# Mutating a minibinder against a DUF192 domain-containing protein

The target is a DUF192 domain-containing protein from Eubacteriales.

Target sequence: MTTVSLENFRTGETIASSVMYADSFWPRLRGLLGRSPLKPYEGLWLIPCQQVHMFGMKYSLSIWFINSRGEVCYILDQLKPGKISPHIKEASSILELPVGWAQKTGTRVGDVLIQSVNH

Starting binder: AIVAGDFKADDWDGDDDDKLELAIYHYNMYKKAVKIVKDPVFRKNARRMIKALKGAIEELRRRQ

Predicted starting complex, target first:
């Protein structure tokens, strides 16, 4: 499976070193259900996606909404089990990261994420 | 897990039994959730997902 690395363009901070794509129906439906919590610098990128739920989850996540230009357009840095995110019309994809990751990396709305494919 | 997005089903590495188990779980979860959650956007997207999952379950069971 192809993974990608992500960096915040403004800060130069590494966001993730191993991000899995969920870009078809079944991986997007599953998300992280039944999986171990994300380790630091791991992530799951749901494409396309504008809203997520945390039903059945056992841990919180940082949820970043990404628009079609690669900009972070909305952040929930701690979405708890059993909660539902807002529907963000401007989002084309959602990035799921370890809880508190926006605060840890200094990422804020308006930041651009730069990706590269791991070989 | 996704609430809003493209619902077109594609193949993935998991087998049909895993897909069926996942689909049934979410179908039942969304059926419960629409009774409790009041947000109209969520309810609309959940009903779309319920319809898609019902179809997927029927197809996966037919393959059994």
């Amino acid at each position: 499976m192809t993974t990608v690395s992500l960096e915040n363009f403004r800060t130069g901070e590494t966001i993730a070193s191993s991000v899995m794509y969920a870009d078809s129906f079944w991986p997007r439906l599953r998300g992280l259900l039944g999986r171990s919590p994300l380790k630091p610098y791991e992530g799951l990128w749901l494409i396309p996606c504008q809203q997520v739920h945390m039903f059945g989850m056992k841990y919180s996540l940082s949820i970043w909404f990404i628009n079609s230009r690669g900009e972070v357009c909305y952040i929930l840095d701690q979405l708890k089990p059993g909660k539902i995110s807002p529907h963000i019309k401007e989002a084309s994809s959602i990035l799921e990261l370890p809880v508190g990751w926006a605060q840890k990396t200094g990422t804020r709305v308006g930041d651009v994420l730069i990706q590269s494919v791991n070989h | 897990a996704i609430v809003a997005g493209d619902f077109k089903a594609d193949d993935w590495d998991g087998d049909d039994d895993d897909k069926l188990e996942l689909a049934i779980y979410h179908y039942n979860m969304y059926k419960k959730a629409v009774k409790i959650v009041k947000d109209p956007v969520f309810r609309k997207n959940a009903r779309r997902m319920i319809k898609a999952l019902k179809g997927a379950i029927e197809e996966l069971r037919r393959r059994q």

All structures and binding changes described here are computed predictions, and none has been measured in an experiment.

## Y30Q

Tyr30, in the binder's first helix, lies against target His53 and hydrogen bonds to it. Compared with the starting design, which is the initial reference, glutamine here is computed to be unfavorable.

The mutant cannot be placed reliably on the target, so its contacts are unknown. Glutamine can also hydrogen bond, which suggests that the reach or flat surface of the tyrosine ring matters. Tyr30 stays.

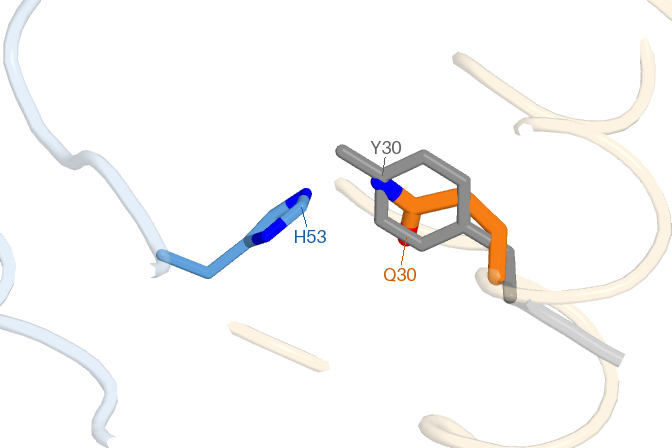
Y30Q beside target His53, with the old side chain in gray, the new one in orange and the target residue in blue. Throughout, dashed lines are the polar contacts of just the one model drawn; the text counts only contacts that most of the models share.

## M29V

The neighboring binder residue, Met29, rests against target His53 and Phe55. Shortening it to valine is computed to be neutral.

Val29 still meets Phe55 but no longer reaches His53. That contact seems dispensable in this background, though removing it brings no benefit, and the reference keeps methionine.

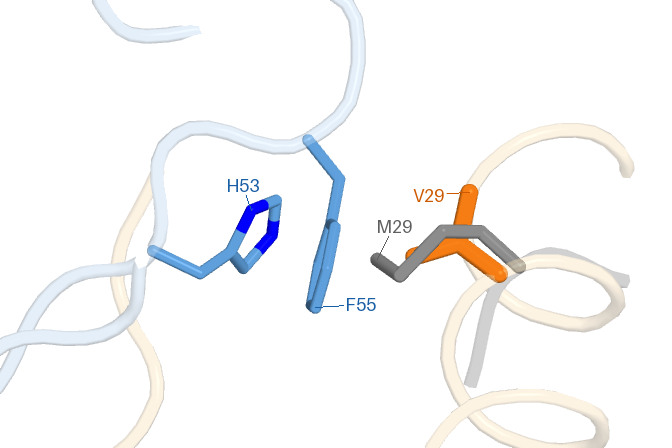
M29V with target His53 and Phe55.

## A33Y

One turn further along the first helix, binder Ala33 touches target Phe55. A much larger tyrosine makes essentially no computed difference.

Tyr33 has the same partner, while binder Asp6, Val37 and Asn45 lose their respective contacts with target Pro48, Ile84 and Gln51. Any gain from pairing aromatic rings may be offset by those losses. The mutation is not kept.

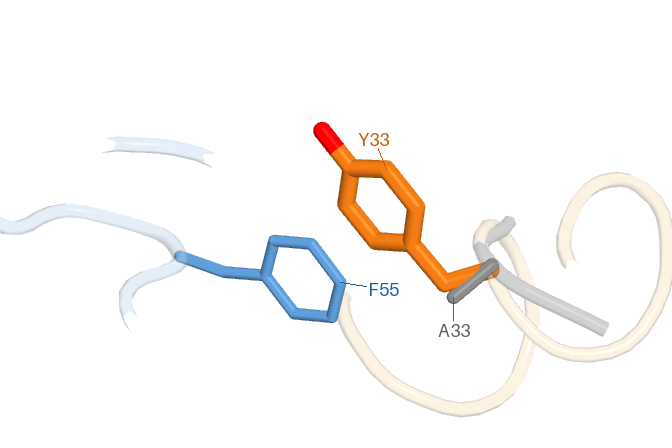
A33Y next to target Phe55.

## H26W

His26, in the binder's first helix, leans on target Leu29 and hydrogen bonds to its backbone. The tryptophan mutant is computed to be level with the reference.

Its indole ring, which also carries an NH donor, preserves the Leu29 interactions and extends to target Leu33, His53 and Phe55. However, binder Ile2 and Ala4 lose their backbone hydrogen bonds to target Arg28 and Gln50. This looks like an even trade, and histidine stays.

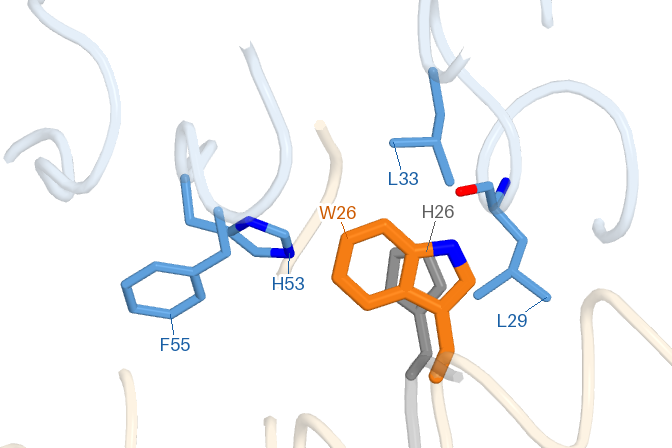
H26W among target Leu29, Leu33, His53 and Phe55.

## M29L

This mutant puts leucine in place of binder Met29, the helix residue contacting target His53 and Phe55. The computed effect is neutral.

Like valine, leucine holds on to Phe55 and gives up His53. A branched hydrophobic side chain is apparently adequate in the starting sequence, which remains the reference.

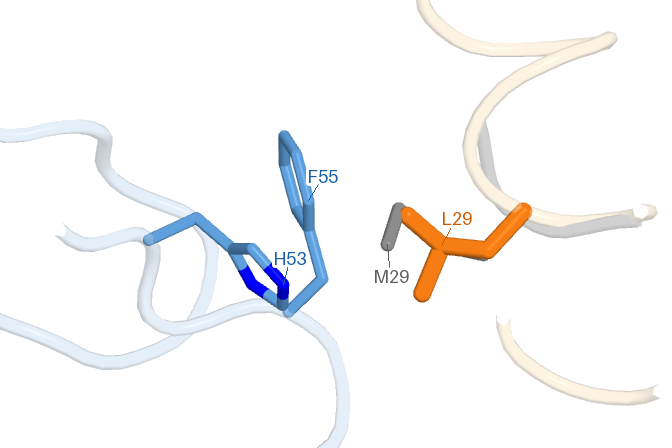
M29L with target His53 and Phe55.

## N45T

In the binder's second helix, Asn45 hydrogen bonds to target Gln51. Threonine is computed to be neither favorable nor unfavorable.

Thr45 has no persistent target contact, and binder Met49 loses touch with target Leu29. The original hydrogen bond probably contributes little, as often happens when water can satisfy the same polar groups. The reference is unchanged.

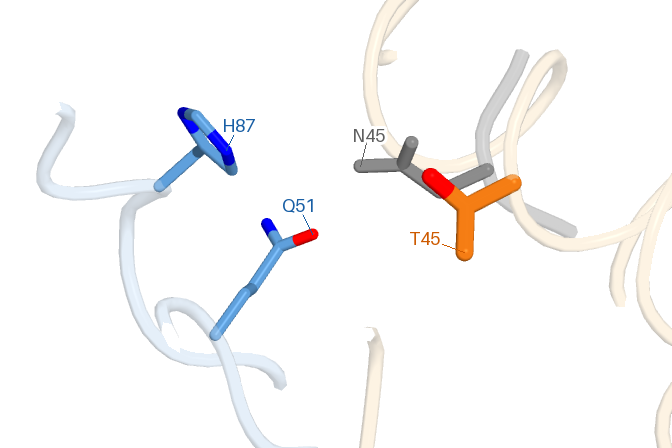
N45T with target Gln51 and His87.

## D11T

Binder Asp11, in the loop before the first helix, only grazes target Ser24. Exchanging it for threonine leaves predicted binding about where it was.

Thr11 brushes target Trp26 instead, and binder Phe7, Trp12 and Met49 come away from target Phe25, Pro27 and Leu29, respectively. Those contacts may be marginal, since their loss carries no evident penalty. Asp11 is retained.

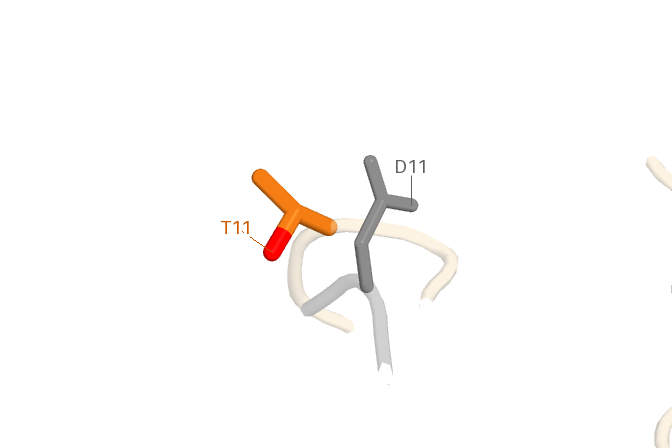
D11T, with no target residue near enough to be drawn.

## A1M

Ala1, at the binder's N-terminus, touches target His53 and forms a backbone-to-backbone hydrogen bond with it. Methionine here is computed to be favorable.

Met1 keeps the hydrogen bond and reaches target Gly31, Met54 and Met57. Its long, flexible side chain probably covers nonpolar surface that a methyl group cannot. Elsewhere, binder Asp11 gains a hydrogen bond to target Ser24, while binder Phe7, Trp12 and Asn45 let go of target Phe25, Pro27 and Gln51. This mutant becomes the reference.

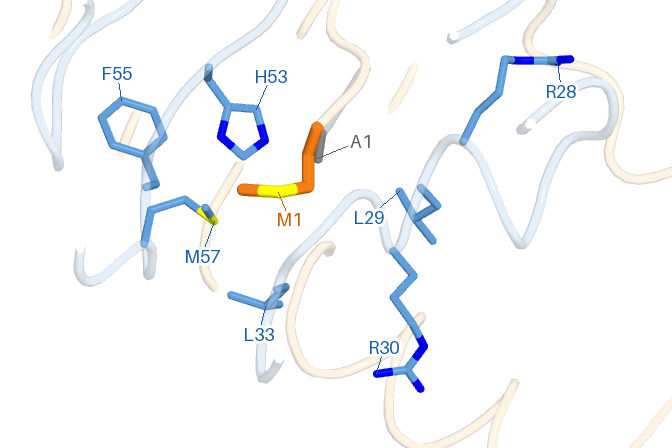
A1M with target residues including Leu33, His53, Phe55 and Met57.

## A9V

Ala9, in the binder's long N-terminal loop, sits against target Phe25. On top of A1M, the change to valine is computed to be favorable.

Val9 contacts both Phe25 and target Trp26. Next to it, binder Asp10 gains a contact with target Ser24 and a backbone hydrogen bond to Trp26, and binder Met1 picks up target Leu29. The extra methyl groups plausibly seat the loop more snugly on the aromatic rings. The reference is now A1M/A9V.

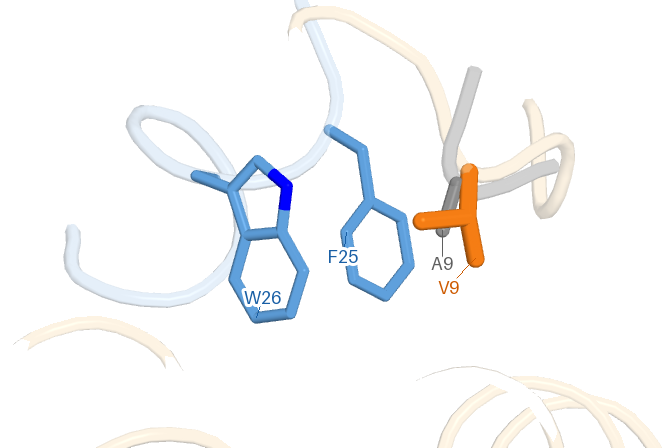
A9V against target Phe25 and Trp26.

## D6L

In the same loop, binder Asp6 contacts target Pro48 and hydrogen bonds through its backbone to target Arg28. Leucine is computed to be strongly unfavorable.

No dependable bound arrangement emerges, so any explanation is tentative. Leucine resembles aspartate in shape but lacks its charge, which may complement Arg28 or help organize the loop. Asp6 stays.

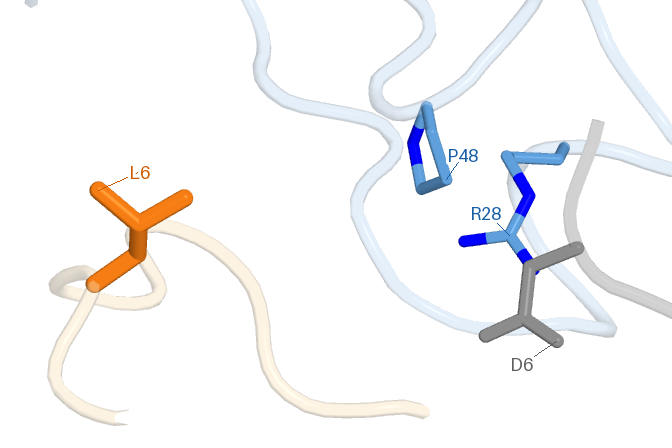
D6L laid onto the earlier design's pose, with target Arg28 and Pro48.

## A4L

In the reference, binder loop residue Ala4 lies along target Gln50 and Gln51, pairing with their backbones. The computed result for leucine is neutral.

Leu4 rests on target Pro48, Cys49 and Gln50 without those hydrogen bonds. Binder Ile2 also loses its bond to target Arg28, and binder Met1 leaves target Met54. Added side-chain packing seems only to compensate for lost backbone pairing, so alanine is kept.

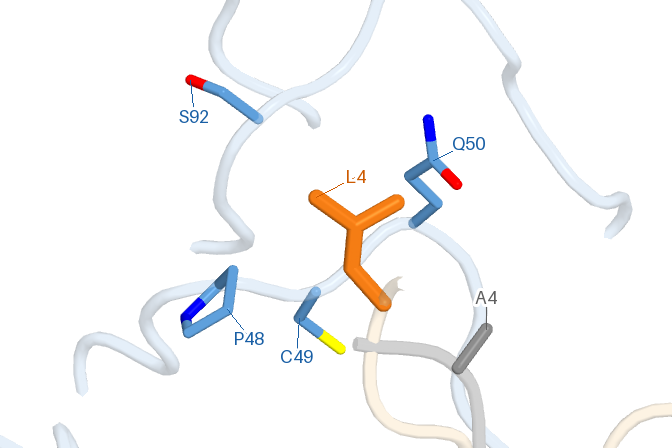
A4L with target Pro48, Cys49, Gln50 and Ser92, the old binder laid onto the new pose.

## G5Y

Binder Gly5, next along the loop, makes only glancing contact with target Pro48 and Cys49. Introducing tyrosine is computed to have no appreciable effect.

Tyr5 lies against target Gln50 and hydrogen bonds to it, and binder Phe42 gains target His53 and Phe55. Meanwhile, binder Met1 gains a backbone hydrogen bond to His53 but stops packing against it and against target Leu29 and Met54. The changes may cancel, and glycine remains.

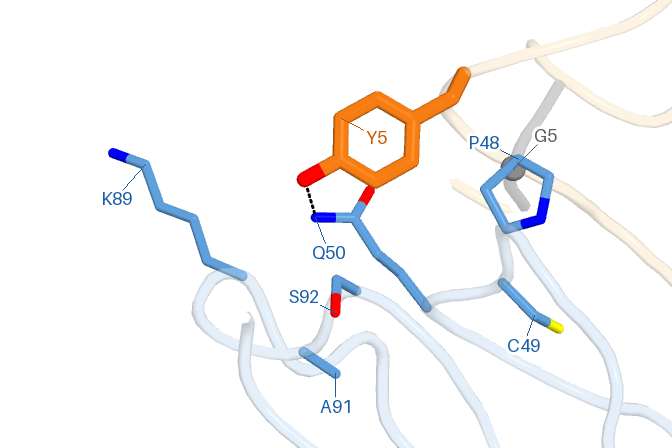
G5Y with target residues including Pro48, Cys49 and Gln50.

## D6Y

Here tyrosine replaces binder Asp6, the loop residue engaging target Arg28 and Pro48. By a wide margin, the mutation is computed to be unfavorable.

Tyr6 finds no stable partner, and binder Met1 separates from target Arg30, Gly31 and Leu33. Losing aspartate may therefore unsettle the N-terminal segment well beyond position 6. The reference is still A1M/A9V.

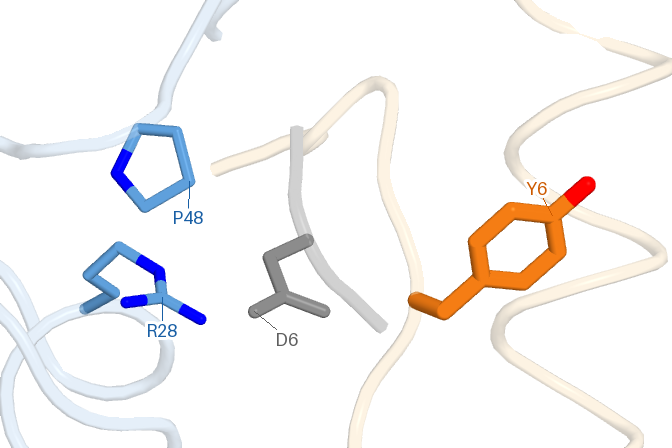
D6Y with target Arg28 and Pro48.

## I2A

Ile2, in the binder's N-terminal segment, contacts target Arg28 and Cys49 and pairs with the Arg28 backbone. Trimming it to alanine is computed to be favorable.

Ala2 retains all of those interactions. Binder Phe42 regains target Phe55, while binder Met1 and Val3 lose target Met54 and His53, respectively. The contacts do not clearly explain the gain, although a small side chain may fit more easily where the backbones meet. A1M/I2A/A9V becomes the reference.

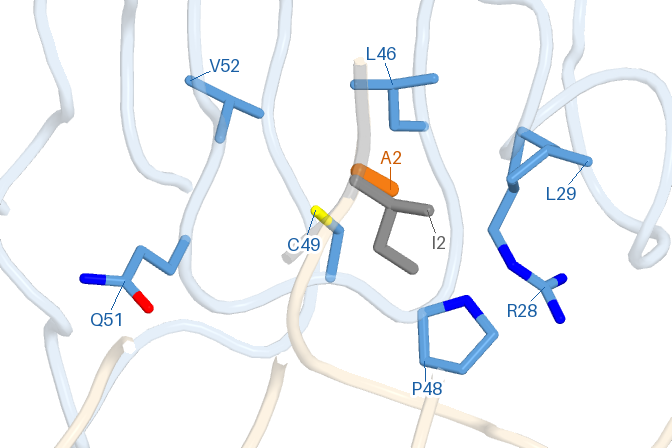
I2A with target residues including Arg28, Leu46, Cys49 and Val52.

## D6W

Binder Asp6, still contacting target Arg28 and Pro48, now becomes tryptophan. The computed outcome is strongly unfavorable, and the mutation is dropped.

Trp6 touches both target residues but lacks the backbone hydrogen bond, and binder Ala4 detaches from target Gln51. Binder Met1 and Val3 recover target Met54 and His53 without rescuing the mutant. Together with leucine and tyrosine, this suggests that hydrophobic bulk cannot replace aspartate's charge or the loop shape it supports.

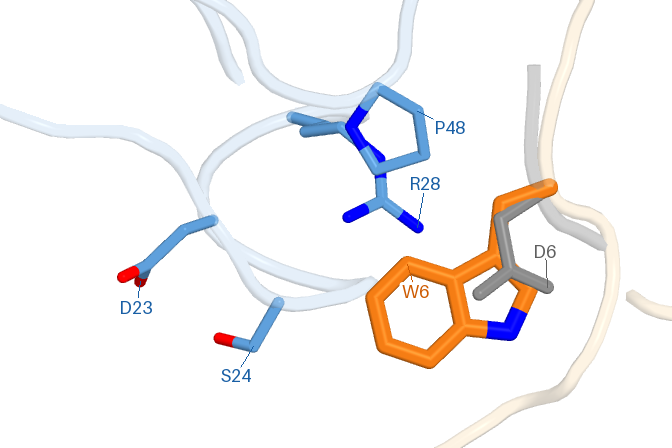
D6W with target Asp23, Ser24, Arg28 and Pro48.

## V3Q

Near the binder's N-terminus, Val3 pairs with the backbone of target Gln51 and nestles against that residue and target Val52. Glutamine is computed to be highly unfavorable.

Gln3 merely skims target Arg28, Gln50 and His87. Binder Met1 loses target Met57 and binder Ala4 loses Gln50, although binder Phe7 and Val9 gain interactions around target Phe25 and Trp26. Valine is nonpolar and prefers an extended backbone, so it likely holds this segment in register. It stays.

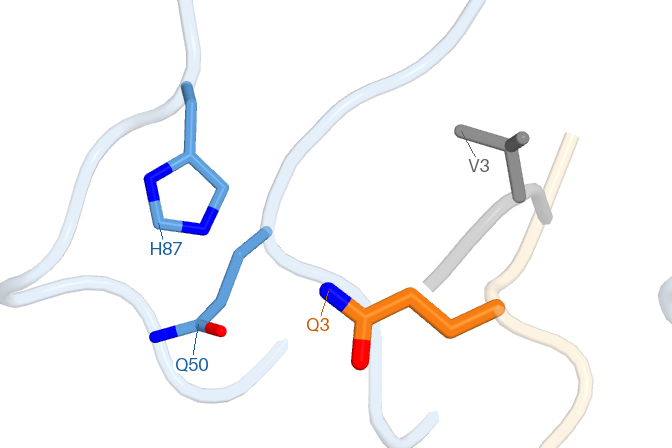
V3Q with target Gln50 and His87, the old binder laid onto the new pose.

## M29L on A1M/I2A/A9V

Binder Met29 still contacts target His53 and Phe55 from the first helix, and leucine is now tested in the current reference. This time it is computed to be strongly unfavorable.

Leucine touches both partners, while the distant binder Asp11 loses its hydrogen bond and packing with target Ser24. The local contacts do not account for so large a drop. A mutation tolerated in one background can be costly in another, and methionine is kept.

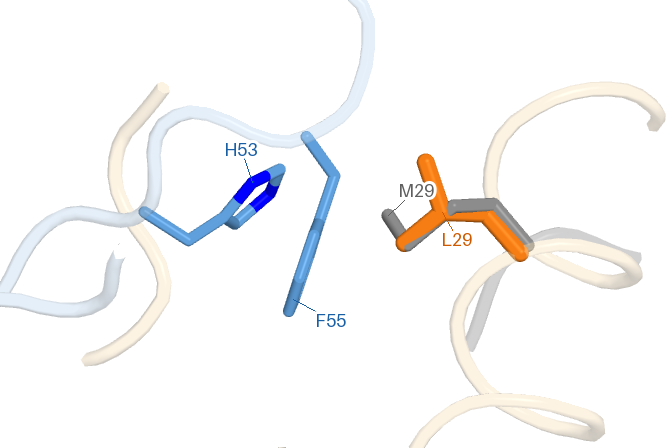
M29L beside target His53 and Phe55.

## A2H

Binder Ala2 touches target Arg28 and Cys49, with its backbone bonded to that of Arg28. Histidine is computed to be neutral.

His2 preserves these interactions, while binder Met1 loses target Arg30. Because histidine is tolerated, small size alone cannot explain alanine's advantage over isoleucine. Avoiding a branch close to the backbone may matter more. Alanine stays.

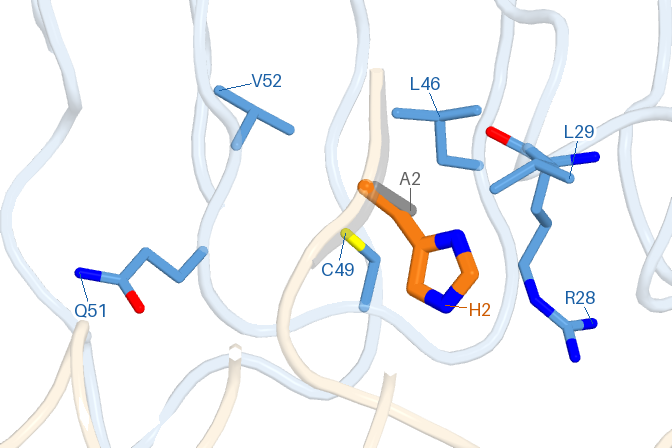
A2H with target residues including Arg28, Leu46, Cys49 and Val52.

## A1M/I2A/A9V and what the target wants

The best design overall is A1M/I2A/A9V. It is computed to be far more favorable than the start, and its interface is predicted with confidence.

Final binder: MAVAGDFKVDDWDGDDDDKLELAIYHYNMYKKAVKIVKDPVFRKNARRMIKALKGAIEELRRRQ

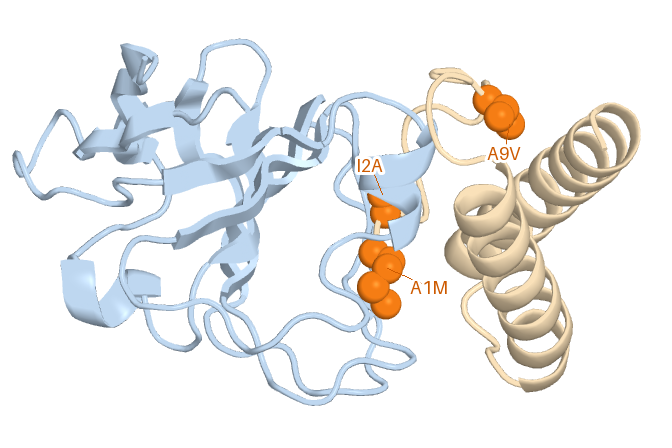
The final complex, with the target in pale blue, the binder in pale orange and the side chains changed by A1M/I2A/A9V as orange spheres.

The predictions favor an N-terminal segment whose backbone pairs with target Arg28, Gln50, Gln51 and His53. On the binder, that means a long hydrophobic methionine at position 1, alanine or histidine in preference to isoleucine at 2, and valine at 3. Further along the loop, they favor aspartate at 6, beside target Arg28 and Pro48, and valine at 9, against target Phe25 and Trp26.

In the binder's first helix, the preferred combination is aromatic Tyr30 on target His53 and flexible Met29 across His53 and target Phe55. Extra bulk at binder positions 4, 5, 26 and 33 brings no predicted gain and displaces contacts elsewhere. The predictions argue against large hydrophobic residues at 6, glutamine at 3 or 30, and leucine at 29 once A1M/I2A/A9V is in place.